# Fitting a minibinder to a muscle fatty acid-binding protein

How does a binder grip a patch of greasy side chains interspersed with small polar groups? It has to cover the hydrocarbon while compensating for any hydrogen bonds to water that it displaces. That is the problem at this helix-and-loop site on muscle fatty acid-binding protein from Pancrustacea.

Target sequence: MSLIFDKKYKLDTSENFDEYMKALGVGLVKRTLGNSATPVVELTKTDDGKLALSSNSTMKNSLIVFSLDEEFVEETLDGRKVNSIIRQDGNKLVHVQKSDKHSETTIVREFNPDELKMVLTIDNITCTRIYKPVY

Starting minibinder, 91 residues: DPNVDRVKQLFNQFIDAAADIADHLRALPKDDKGLRNVLRIPLVNRIKREARKIKRLIRAVPGVDPALVQEMVDFIDIIANAQVRYANSLA

Structure prediction before any mutation:
Amino acid sequence: MSLIFDKKYKLDTSENFDEYMKALGVGLVKRTLGNSATPVVELTKTDDGKLALSSNSTMKNSLIVFSLDEEFVEETLDGRKVNSIIRQDGNKLVHVQKSDKHSETTIVREFNPDELKMVLTIDNITCTRIYKPVY
Amino acid sequence: DPNVDRVKQLFNQFIDAAADIADHLRALPKDDKGLRNVLRIPLVNRIKREARKIKRLIRAVPGVDPALVQEMVDFIDIIANAQVRYANSLA
Repeated sequence: MSLIFDKKYKLDTSENFDEYMKALGVGLVKRTLGNSATPVVELTKTDDGKLALSSNSTMKNSLIVFSLDEEFVEETLDGRKVNSIIRQDGNKLVHVQKSDKHSETTIVREFNPDELKMVLTIDNITCTRIYKPVY
Repeated sequence: DPNVDRVKQLFNQFIDAAADIADHLRALPKDDKGLRNVLRIPLVNRIKREARKIKRLIRAVPGVDPALVQEMVDFIDIIANAQVRYANSLA
């Protein structure tokens, strides 16, 4: 099984995202915005052979550009700077974020033709977000 | 498009004001209910005033897709309502 590129997925369901954001120290205003947003996510390849993950909504857009298995500095949508590494496991991207300011987080994105499943963990908190294809 | 940029700028102005108000709500005295309520009420009024002001300004920007304008107005209402509920929980 392999990653799926150039396909847009829009958030359909979200479970426990508020608790995940609270554990990261995200304040009420930013959590309220995050809980209300329905971003569109897409994985693409760059011209120089790197990967790009975008997450776009009306209010906030993000783009991270990375090489697999190589650490990089990531600025998150809520304004944290973290050290990130992303590895491939079949049709999954396993994204680990490390910070001096909170516990390590792991984001697993599983790409399927009919669904992108995102599982986010910090400590004992698990957030599941399901995205569906955008035609 | 400078008009879309103006709408986003106004939205960010609301977000900044909302974050400041949230900080003041968190700082309200925990051990004095009377004082907490006296200080809380102006913050609730400020939340409502900022939301009304920024929505009015956003609606006044010309040449912006009405669907975008409505979506931003809706986000402002969602955030303001959440803050009012939080503020009232501190009573």

Structures and outcomes here are computed rather than measured, with each effect resting on a prediction model's assessment of the interface. All mutations are in the binder, and each variant is built from and compared with the best so far, called the working design.

1. Lys8 to Ala, Phe11 to Tyr and Ala18 to Gly change helix 1 residues that respectively graze target Thr58, rest on Met59 and sit against Val29. Predicted affinity falls. The variant cannot be placed reliably, and no single mutation can be blamed, though glycine may loosen the helix.

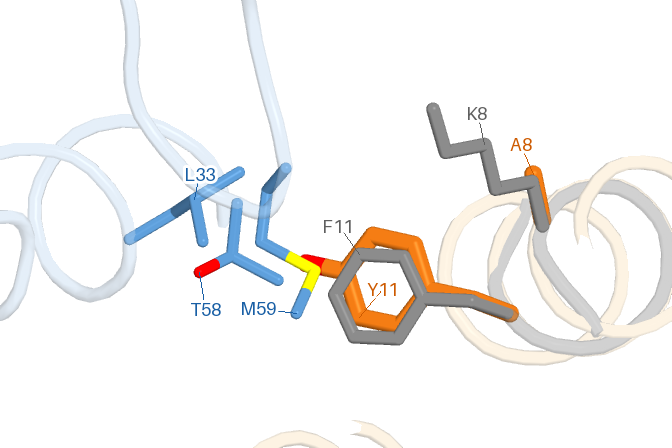
Phe11 to Tyr and Lys8 to Ala are overlaid on the earlier pose, with old side chains gray, new ones orange, and target Leu33, Thr58 and Met59 blue. Throughout, dashed lines are the polar contacts of just the one model drawn; the text goes by what most predictions agree on, which may be fewer bonds.

2. Phe11 to Ala removes the ring lying on target Met59, while Ala19 to Thr and Ile78 to Glu alter light contacts with target Val29 and with Thr32 and Ser36, respectively. The trio is predicted to impair binding. Without a dependable model of the complex, the cause stays open.

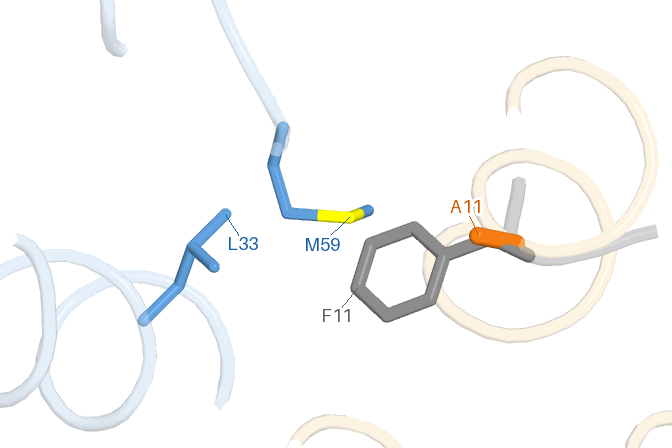
Phe11 to Ala is shown beside target Leu33 and Met59.

3. Phe11 to Leu, alone, swaps the ring on target Met59 for a branched hydrocarbon. The modelled interaction gets weaker. The binder's placement is uncertain, but hydrophobicity alone seems insufficient to replace the ring in this design.

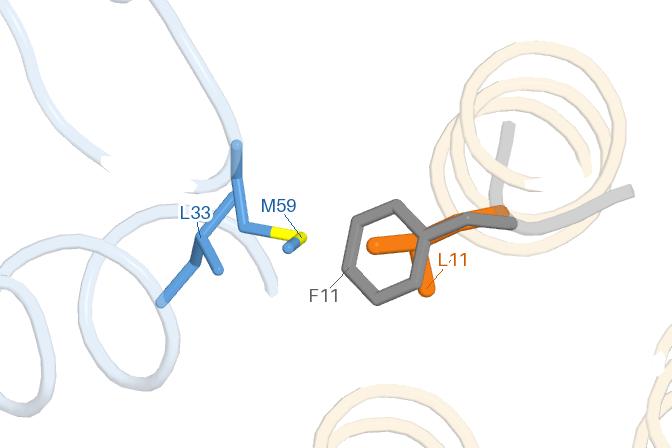
Phe11 to Leu is shown with target Leu33 and Met59.

4. Ile79 to Thr puts a hydroxyl where helix 3 meets target Thr32. The result is a predicted loss, so the starting sequence remains the working design. No trustworthy arrangement emerges, although reduced nonpolar contact is a plausible cause.

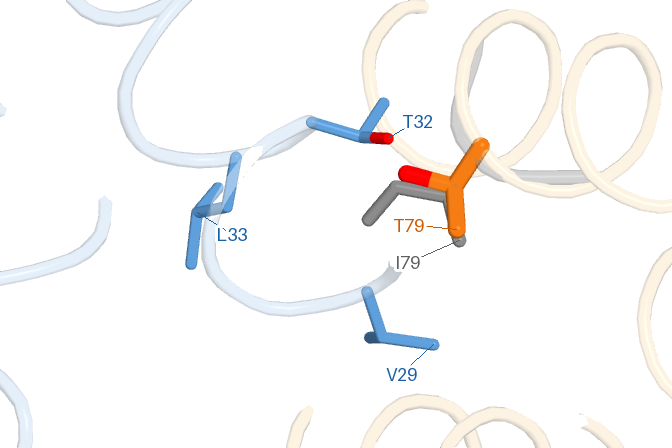
Ile79 to Thr is overlaid on the earlier pose near target Val29, Thr32 and Leu33.

5. Ala22 to Glu lengthens a helix 1 residue that only brushes target Val29. Predicted affinity rises sharply, and this becomes the working design. Glu22 lies against target Gly27, Leu28 and Val29 and hydrogen bonds to the backbone of the latter two. Here a loop turns into a helix, whose first backbone NH groups typically lack partners, so the carboxylate probably caps it. That apparently outweighs lost contacts between binder Met72 and target Met59, and binder Phe75 and target Leu33.

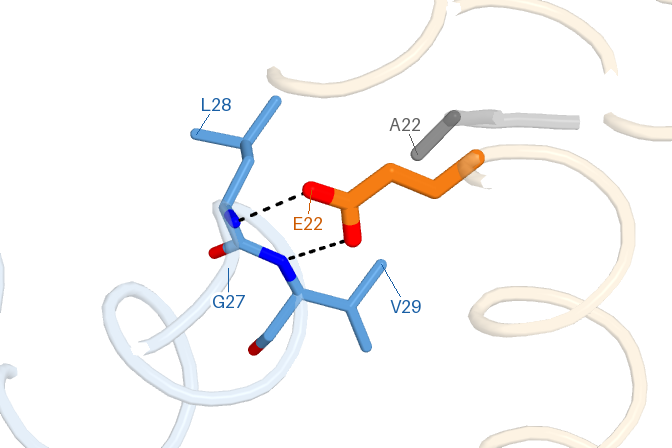
Ala22 to Glu appears with target Gly27, Leu28 and Val29.

6. Phe75 to Tyr and Tyr86 to Ile change two helix 3 rings, the first against target Ser36 and Met59, the second against Leu28. This variant is predicted to bind far worse. Both positions keep their partners, and Tyr75 even adds a hydrogen bond to the target's Ser36 backbone, so the contacts do not explain the drop.

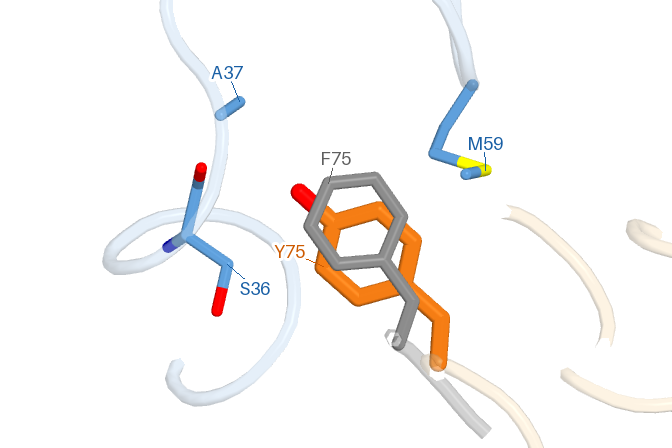
Phe75 to Tyr appears with target Ser36, Ala37 and Met59.

7. Glu22 to Asp shortens the side chain bonded to the backbone of target Leu28 and Val29, and Leu68 to Arg adds charge at a glancing contact with target Thr58. Predicted affinity falls. Arg68 stays peripheral, while Asp22 loses the hydrogen bonds and close packing. Aspartate is probably too short, though arginine may contribute to the loss.

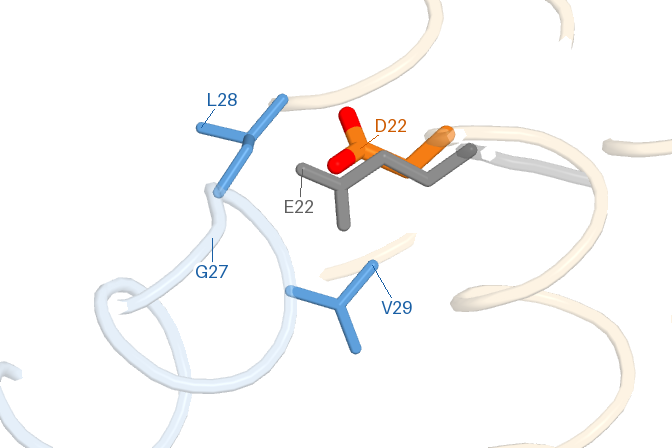
Glu22 to Asp is drawn beside target Gly27, Leu28 and Val29.

8. Ile79 to Thr returns, now with Glu22 present and the isoleucine touching both target Val29 and Thr32. The modelled interaction gets much weaker. Thr79 keeps only Val29, and binder Phe75 shifts from target Ser36 and Met59 to Thr32 and Leu33. Isoleucine's nonpolar bulk may help seat helix 3.

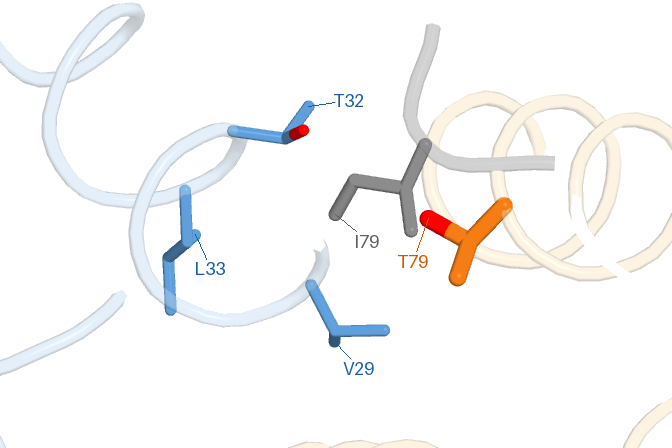
Ile79 to Thr is drawn with target Val29, Thr32 and Leu33.

9. Ile79 to Ser puts a still smaller polar residue at that contact with target Val29 and Thr32. It is predicted to impair binding. Ser79 finds no stable partner, binder Glu22 no longer nestles against target Val29, and binder Tyr86 leaves target Leu28. Binder Phe75 shifts again, and Ile15 reaches target Lys30. This also suggests a need for nonpolar bulk, without explaining why serine costs less than threonine.

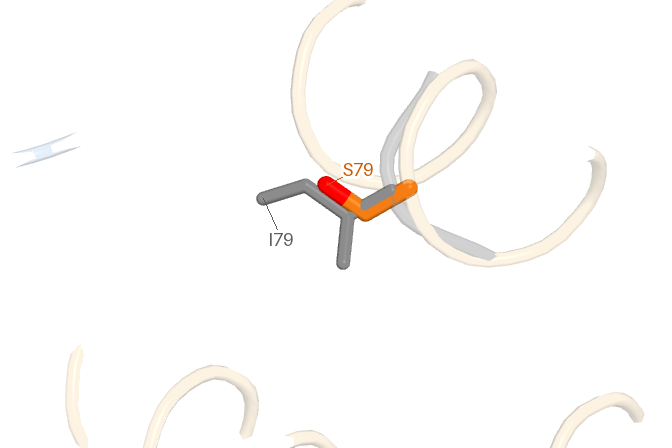
Ile79 to Ser is shown with the old binder overlaid on the new pose.

10. Gln83 to Val replaces a polar helix 3 residue at the fringe of target Leu28 and Val29. The variant is predicted to bind better and is carried forward. Val83 remains at the fringe, but binder Ile79 gains contact with target Leu33. A compact hydrophobic residue may let the neighboring surfaces settle together.

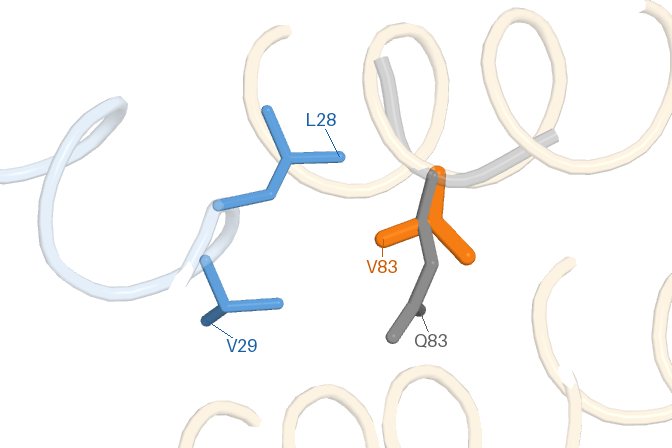
Gln83 to Val appears beside target Leu28 and Val29.

11. Arg26 to Val removes a helix 1 charge that skims target Leu28. Predicted affinity is essentially unchanged, and the working design keeps arginine. Val26 has no consistent target contact, suggesting that this position contributes little.

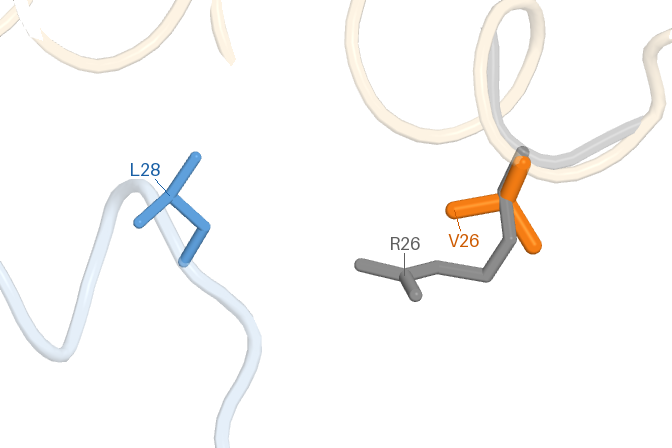
Arg26 to Val appears beside target Leu28.

12. Phe11 to Ala, this time alone, trims a ring that now spans target Leu33 and Met59. The modelled interaction holds about level, and phenylalanine stays. Ala11 still meets Met59, although binder Ile15 loses target Val29. Given leucine's earlier cost, the interface may have come to depend less on this ring.

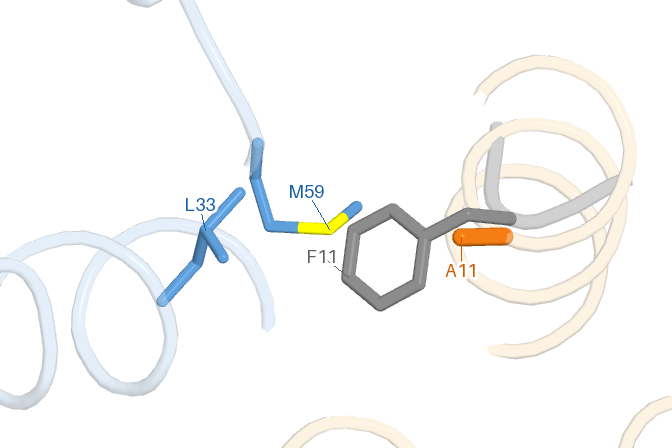
Phe11 to Ala is drawn with target Leu33 and Met59.

13. Lys8 to Arg changes a residue lightly touching target Thr58 and Asn61, and Ile15 to Ala shrinks one resting on target Val29. There is no clear predicted gain or loss, and neither is kept. Arg8 hydrogen bonds to the Thr58 backbone, Ala15 hardly reaches Val29, and binder Ala82 picks up target Leu28. These effects may cancel, or each may be small.

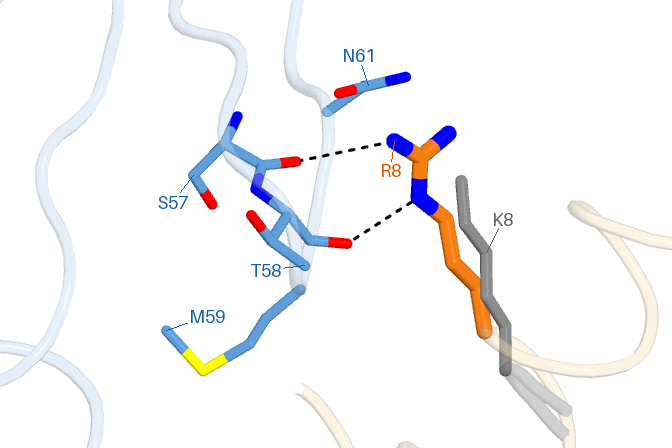
Lys8 to Arg is shown with target Ser57, Thr58, Met59 and Asn61.

14. Ala19 to Gln extends a residue grazing target Val29, while Met72 to Phe puts a ring where helix 3 meets target Thr58. Predicted affinity rises, and both join the working design. Gln19 only skirts target Val29 and Lys30, whereas Phe72 covers Thr58 and Met59. Broader packing on this loop is a plausible reason, but neither mutation is tested alone.

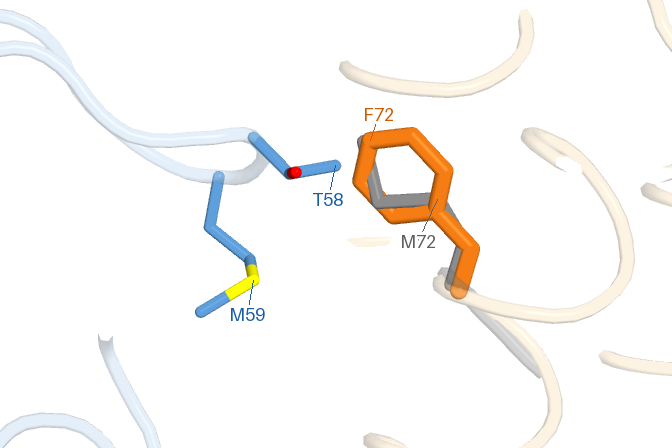
Met72 to Phe is shown with target Thr58 and Met59.

15. Ile15 to Leu, Phe75 to Val and Ile78 to Gln come together. On the target, Ile15 contacts Val29 and Leu33, Phe75 covers Ser36, Thr58 and Met59, and Ile78 brushes Thr32 and Ser36. The set is predicted to improve binding and is kept. Leu15 retains Leu33, Val75 retains Met59, Gln78 stays marginal, and binder Ala82 trades target Thr32 for Leu28. These sparser contacts do not explain the gain or single out a mutation.

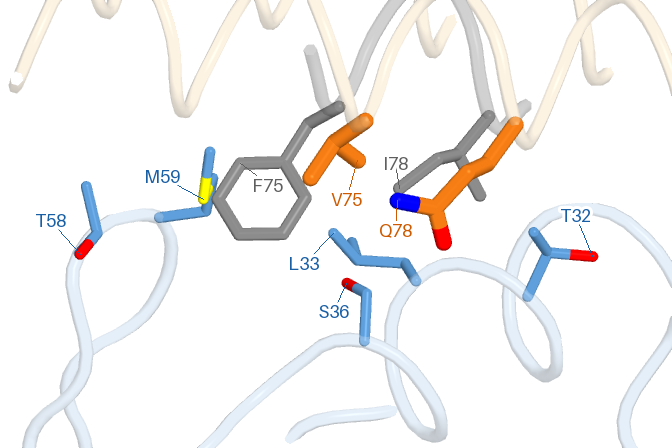
Phe75 to Val and Ile78 to Gln appear with target Thr32, Leu33, Ser36, Thr58 and Met59.

16. Glu22 to Ile substitutes hydrocarbon for the carboxylate held against target Gly27, Leu28 and Val29. The variant is predicted to bind worse, so glutamate stays. Ile22 scarcely reaches Leu28 and Val29, the hydrogen bonds vanish, and binder Leu15 loses target Leu33. Despite its greasy side chains, this spot seems to prefer a partner for its backbone.

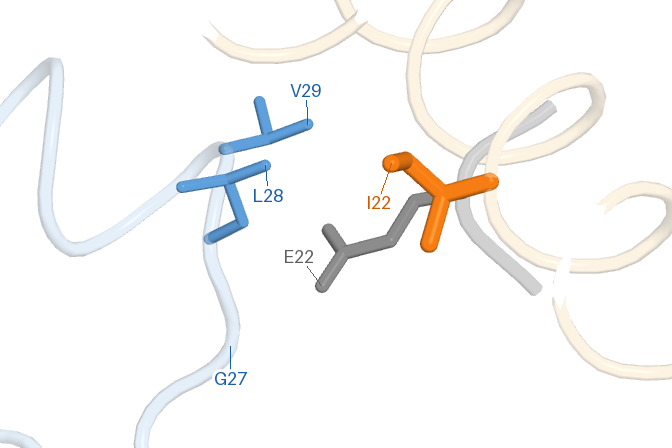
Glu22 to Ile appears with target Gly27, Leu28 and Val29.

The best design overall is variant 15, which is predicted to bind far better than the start. It carries Ile15 to Leu, Ala19 to Gln, Ala22 to Glu, Met72 to Phe, Phe75 to Val, Ile78 to Gln and Gln83 to Val, and its interface is modelled with confidence.

Final sequence: DPNVDRVKQLFNQFLDAAQDIEDHLRALPKDDKGLRNVLRIPLVNRIKREARKIKRLIRAVPGVDPALVQEFVDVIDQIANAVVRYANSLA

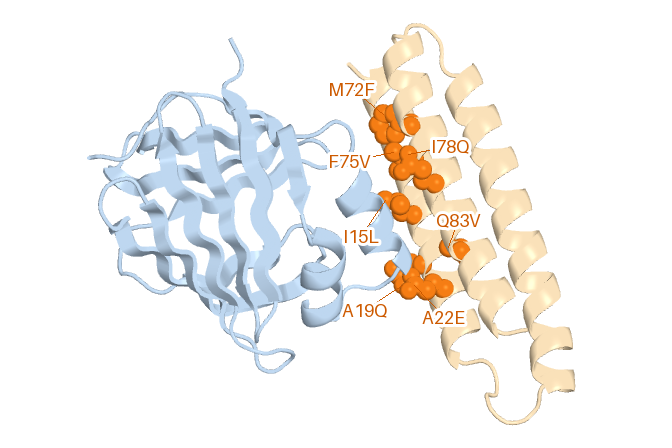
The final complex has the target in pale blue and the binder in pale orange, with side chains that differ from the start as orange spheres.

What does this target want from a binder? The predictions most clearly favor glutamate at binder position 22, long enough to hydrogen bond to the backbone of target Leu28 and Val29, and isoleucine at 79, against target Val29 and Thr32. They also prefer valine to glutamine at nearby position 83.

Around these, the favored surface is mostly nonpolar. Binder Phe11, Leu15, Ala18, Ala82 and Tyr86 cover the target helix at Leu28, Val29 and Leu33. Binder Phe11, Phe72 and Val75 meet target Met59 in the loop, while binder Glu71 hydrogen bonds to target Thr58. The individual worth of these residues is less certain, and the ring at 11 matters in the starting design but is dispensable in a later one.

The predictions argue against alanine, isoleucine and probably aspartate at binder position 22, small polar residues at 79, and the pairing of Tyr75 with Ile86.